The target is an ASCH domain-containing protein from Pseudonocardia.

Target sequence: MSLDWASVLDRYRGGRTVRPLVGSSTLRVEVDGDALVVTQRLWRAEVTRSELQVALDLLGDRGAQVGAVGFSEELRRHYSGGPQVQPTCSRTPNLSAVVLVDLGHLRV

Starting minibinder: MTPKEFVKILRKIFNDPKFEKYFRNPALYKALKSFYNELADSDDPEDKEIREMLEEAIDHFNQQGFGYKDFQ

The two are predicted to dock like this:
Amino acid sequence: MSLDWASVLDRYRGGRTVRPLVGSSTLRVEVDGDALVVTQRLWRAEVTRSELQVALDLLGDRGAQVGAVGFSEELRRHYSGGPQVQPTCSRTPNLSAVVLVDLGHLRV
Amino acid sequence: MTPKEFVKILRKIFNDPKFEKYFRNPALYKALKSFYNELADSDDPEDKEIREMLEEAIDHFNQQGFGYKDFQ
Repeated sequence: MSLDWASVLDRYRGGRTVRPLVGSSTLRVEVDGDALVVTQRLWRAEVTRSELQVALDLLGDRGAQVGAVGFSEELRRHYSGGPQVQPTCSRTPNLSAVVLVDLGHLRV
Repeated sequence: MTPKEFVKILRKIFNDPKFEKYFRNPALYKALKSFYNELADSDDPEDKEIREMLEEAIDHFNQQGFGYKDFQ
């Protein structure tokens, strides 16, 4: 499934408050070129269009059967080169899952 | 160390790629929870703001899936 980037830009233009996968705090997501910028008070990170497309490709049609935390762990292993490699500490897997939940592709 | 000083350290850790490994550090997670609990009952507006930042950090830590696995 291809990511509908025009829809993504429209949703996040001007910024949007979204929920993290765990807990009751909030995140801010807004558009920066071909990336989304995700912020909280202590940090800022980007999730690019291509990173989101990688996540959506990995998810496939499993959105109703896989929880968001479990999927983010699977995506982290994907970036780490498999189950026998030390997992990366990058926030990309987590933030990709956050956005996919907010877009309706994935359930918490 | 004060909760305010700890938050300055967290900002460095969360925004510098060379510190990404600290998402797997159980001692850092324990300190985070400890400072959060230290401020739990304060009515001071500055303490409330710091506590909110710590709550955000706890959520951020927990959803990465690393901190508490290494605690055992």

Every structure and binding effect here is inferred by computation rather than observed in an experiment.

## Mutant 1: L10Y

L10Y makes the starting design, our first template, far less likely to bind, by the model. Both side chains reach from binder helix 1 to target L42, so the larger, more polar tyrosine may simply fit poorly there. Binder Q64 also loses its hydrogen bond to target N94.

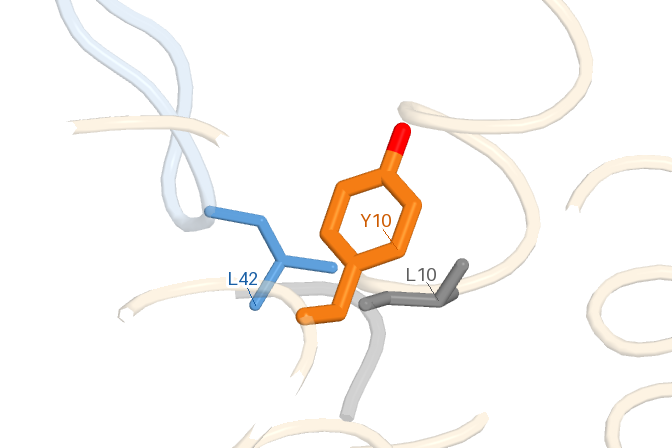
L10Y beside target L42, with the old side chain gray, the new one orange and the target blue. Here and below, any dashes link polar atoms that lie close in one sampled model; only those that persist from model to model count as bonds in the text.

## Mutant 2: M53W/Q63V

With M53W/Q63V, binding is predicted to be far less likely. In the template's helix 3, M53 lies against target R41 and L42, while Q63 hydrogen-bonds to target N94 and the L21 backbone. Tryptophan adds bulk and valine cannot make those bonds, but the model cannot place this mutant reliably, so the cause is uncertain.

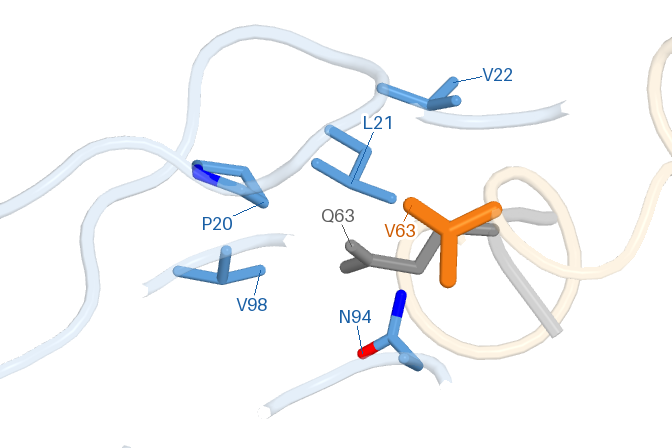
Q63V laid onto the template's pose, with target P20, L21, V22, N94 and V98.

## Mutant 3: E52L

E52L leaves the modelled chance of binding about the same. This helix 3 position trades a salt bridge with target R41 for packing against it, suggesting that this particular charge pair is dispensable. The template keeps E52.

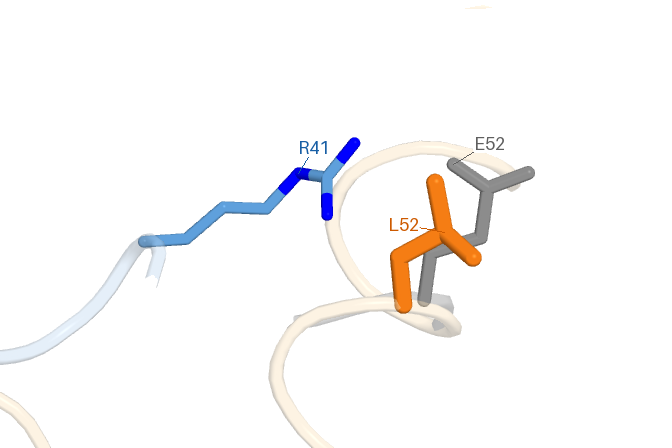
E52L with target R41.

## Mutant 4: F23H/E56H

The model finds F23H/E56H less likely to bind. Binder loop position 23 swaps contact with target R91 for a hydrogen bond to S90. In helix 3, H56 still touches target R41 but lacks glutamate's salt bridge and hydrogen bond to it. Either change could be responsible.

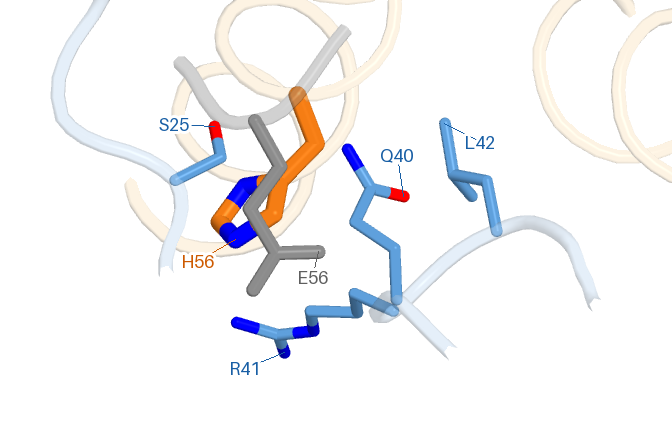
E56H with target S25, Q40, R41 and L42.

## Mutant 5: E56Q

E56Q lowers the predicted likelihood of binding. Glutamine preserves the packing and the hydrogen bond to the backbone of target R41, but gives up the salt bridge. Since the shape hardly changes, the negative charge probably matters, although some contacts elsewhere disappear too.

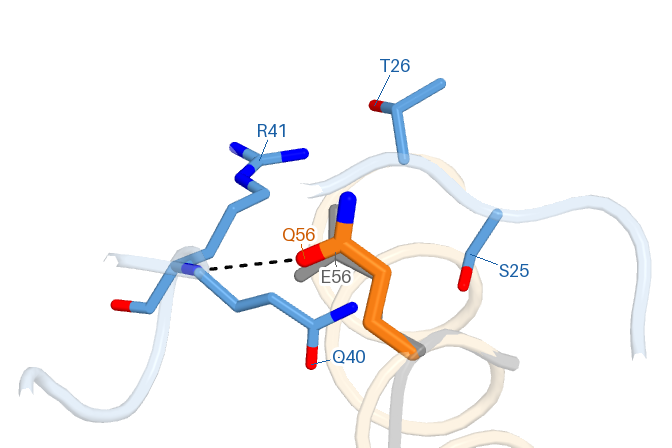
E56Q with target S25, T26, Q40 and R41.

## Mutant 6: F14W/Q64D

F14W/Q64D is far less likely to bind, by the model. In helix 1, W14 still meets target L42 and W43, but its backbone no longer hydrogen-bonds to target R91. In helix 3, D64 makes a salt bridge with target R76 in place of hydrogen bonds to R76 and N94. A new charge pair evidently does not guarantee a gain.

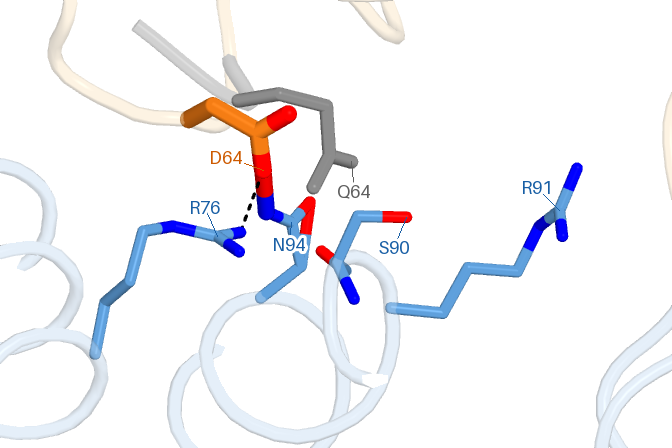
Q64D with target R76, S90, R91 and N94.

## Mutant 7: M53Y/N62S

For M53Y/N62S, the computed chance of binding falls steeply. Y53 keeps methionine's target partners, R41 and L42, and S62 in helix 3 settles against target V22, which asparagine only grazes. However, binder R11 and Q63 lose hydrogen bonds to the target backbone, perhaps because the aromatic ring disturbs the fit.

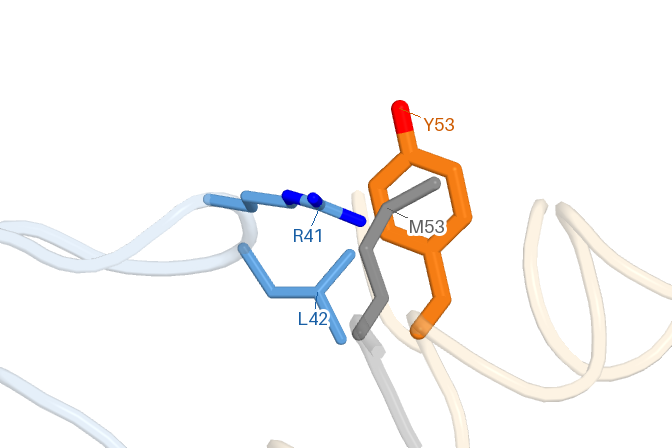
M53Y with target R41 and L42.

## Mutant 8: F23K/F66N

F23K/F66N makes binding less likely in the model. Two binder loop phenylalanines go: F23, which rests on target R91, and F66, which covers target R76, P87 and C89. K23 brings a potentially repulsive positive charge near R91, and N66 finds no lasting partner. Both may contribute.

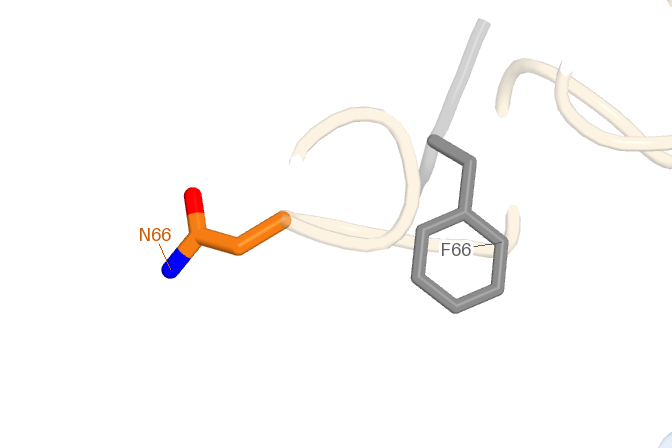
F66N, with the old binder laid onto the new pose and no target residue close enough to draw.

## Mutant 9: M53E/F66Q

The model rates M53E/F66Q much less likely to bind. E53 still touches target R41 and L42 but forms no salt bridge, and Q66 loses phenylalanine's contacts. The binder also shifts, breaking the hydrogen bonds from its R11 and F14 to the target. Losing hydrophobic surface at both positions is a plausible cause.

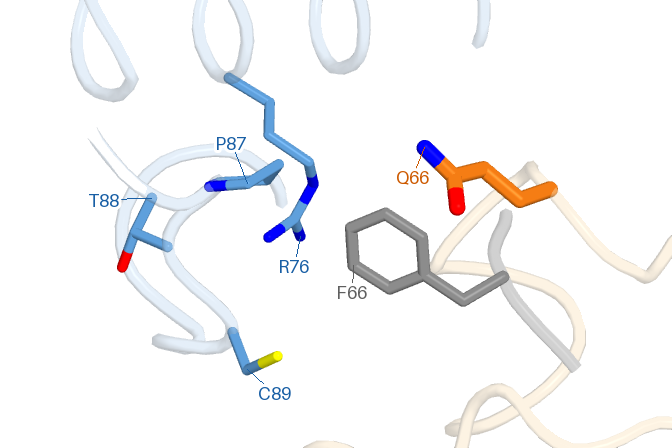
F66Q with target R76, P87, T88 and C89.

## Mutant 10: N15V

N15V sharply reduces the predicted chance of binding. From helix 1, N15 hydrogen-bonds to the backbone of target L42 and R44 and leans on W43. Valine's side chain cannot form such bonds and keeps no stable contact, which suggests that the amide anchors this helix.

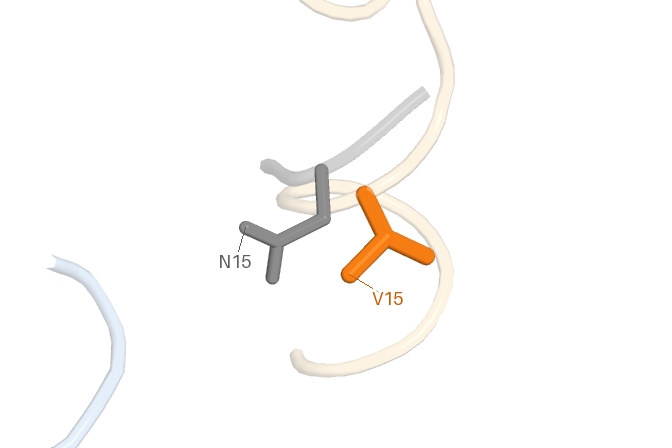
N15V, with the old binder laid onto the new pose and no target residue within drawing range.

## Mutant 11: N62R

N62R is more likely to bind, by the model, and becomes the template. The arginine only brushes target V22 and G23, much as asparagine brushes V22. Elsewhere, binder D59 gains packing against target S25 and binder Q64 gains a hydrogen bond to the backbone of target C89, while binder Q63 loses its hydrogen bonds. These mixed shifts do not clearly explain the gain.

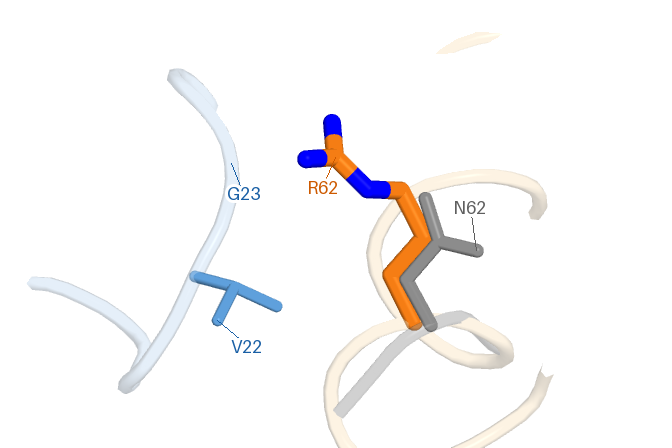
N62R with target V22 and G23.

## Mutant 12: D43K

Adding D43K leaves the design about as likely to bind in the model. Neither side chain at this binder loop position holds a target contact, consistent with the charge reversal mattering little. It is not carried forward.

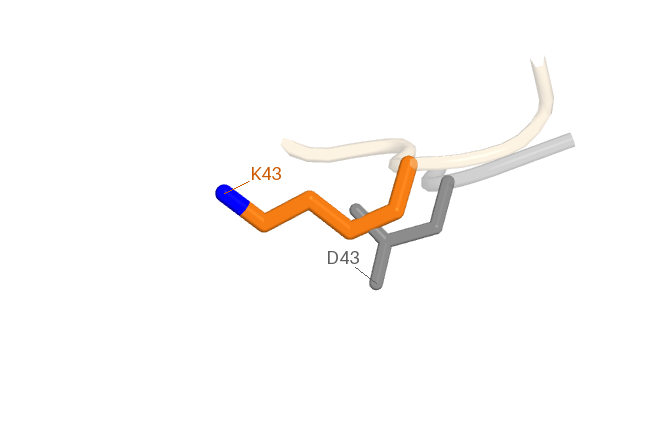
D43K, with no target residue near enough to draw.

## Mutant 13: E20D/E56K

With E20D/E56K, modelled binding becomes far less likely. In the template, loop residue E20 contacts target C89 and S90, and E56 pairs with target R41. Aspartate shortens the reach and lysine could repel R41, but no dependable pose emerges to check either idea.

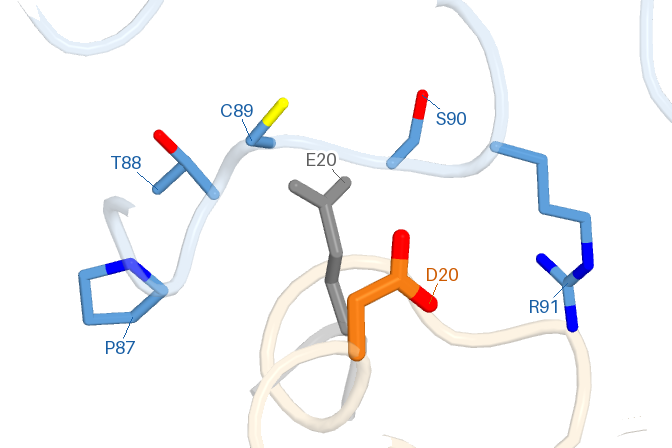
E20D with target P87, T88, C89, S90 and R91.

## Mutant 14: S34A/Q64N

S34A/Q64N raises the predicted likelihood of binding, and both changes join N62R in the template. Position 34, in helix 2, has no persistent target contact either way. The shorter N64 keeps the hydrogen bond to target R76 but drops those to the C89 and S90 backbone, while binder R62 now rests on target V22. Alanine might stabilize its helix, or asparagine might ease the local fit; the two are not tested separately.

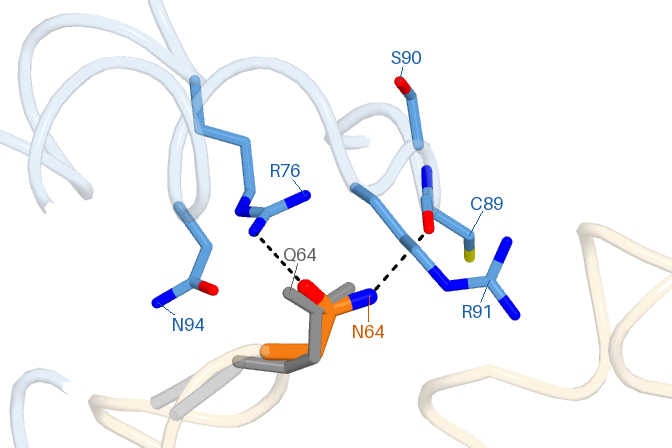
Q64N with target R76, C89, S90, R91 and N94.

## Mutant 15: M53L

M53L is less likely to bind than the new template, by the model. Leucine still meets target R41 and L42, but binder E52 and E56 lose packing against target R41 and S25, respectively. Flexible, unbranched methionine may accommodate its neighbours better.

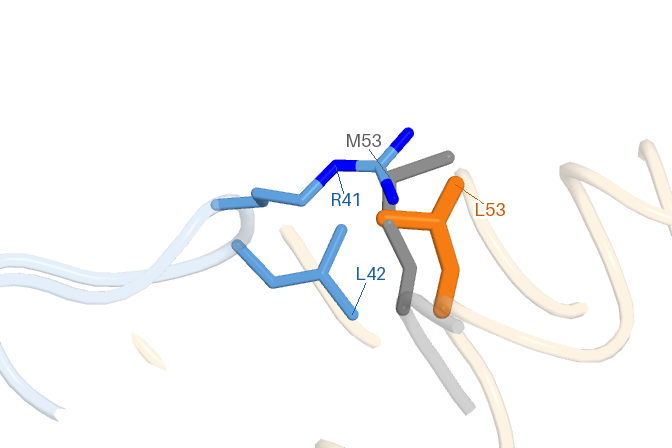
M53L with target R41 and L42.

## Mutant 16: M53L/H60T

The computed chance of binding drops with M53L/H60T. In helix 3, H60 sits against target W43 and R91 and hydrogen-bonds to R91, whereas threonine scarcely reaches them. That looks costly, but M53L is unfavorable alone, so the share due to H60T is unclear.

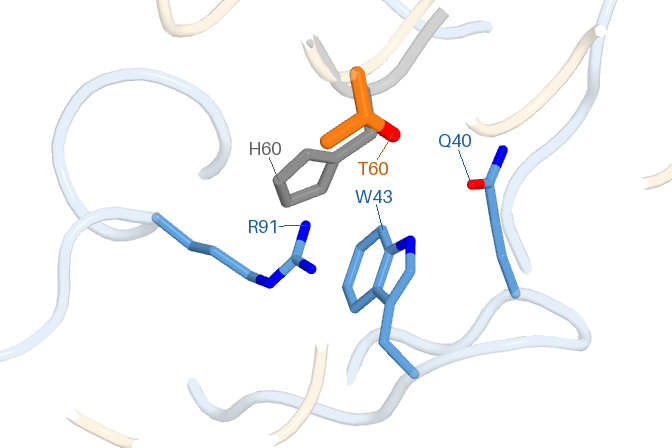
H60T with target Q40, W43 and R91.

## Mutant 17: D16N/M53L

D16N/M53L comes out of the model less likely to bind. Binder loop position 16 has no regular target partner before or after. The packing losses at binder E52 and E56 seen with M53L alone recur, pointing to leucine as the probable cause.

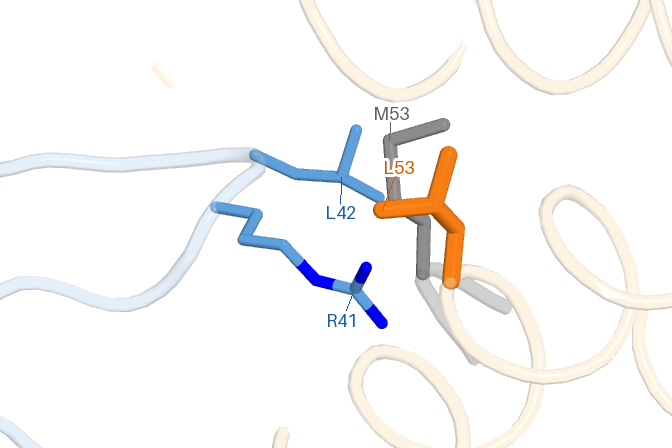
M53L in this double mutant, with target R41 and L42.

## Mutant 18: V7S/R24K

V7S/R24K makes predicted binding much less likely. In the template, V7 in helix 1 skims target L42, and loop residue R24 forms a salt bridge with target E73 and touches C89. Serine could weaken helix packing, and lysine may not reproduce arginine's geometry, but the mutant's placement is too uncertain to tell.

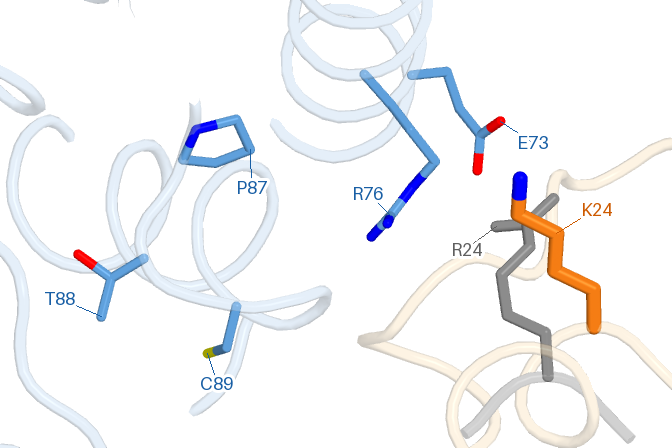
R24K with target E73, R76, P87, T88 and C89.

## What the predictions favor

The best design overall is mutant 14, which carries S34A/N62R/Q64N. By the model, it is more likely to bind than the start, and its interface is predicted with confidence.

Final sequence: MTPKEFVKILRKIFNDPKFEKYFRNPALYKALKAFYNELADSDDPEDKEIREMLEEAIDHFRQNGFGYKDFQ

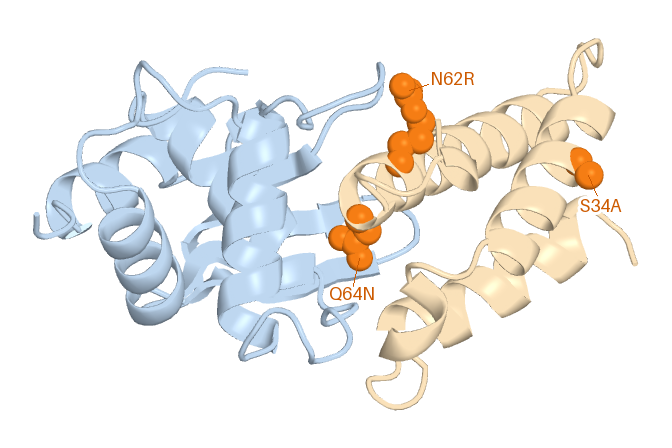
The final complex, with the target pale blue, the binder pale orange and side chains that differ from the start as orange spheres.

Around target R41 to R44, the predictions favor closely fitted hydrophobic side chains alongside specific polar ones. Single changes support leucine at binder position 10, a hydrogen-bonding asparagine at 15, methionine at 53 and a negative charge at 56. Binder F14 adds packing here, while the charge at 52 appears optional.

Along target P20 to S25, binder E55, D59 and Q63 supply hydrogen bonds, and arginine is favored over asparagine at 62. Near target R76 and C89 to R91, the best design uses E20, F23, R24, H60 and the short, neutral N64. It also retains F66, although that residue is no longer among the final contacts. Evidence for this last region comes only from paired changes.

The predictions argue against tyrosine at binder position 10, valine at 15, and replacing M53, even with leucine. They also suggest keeping E56 charged and avoiding lysine directly opposite target R41 or R91.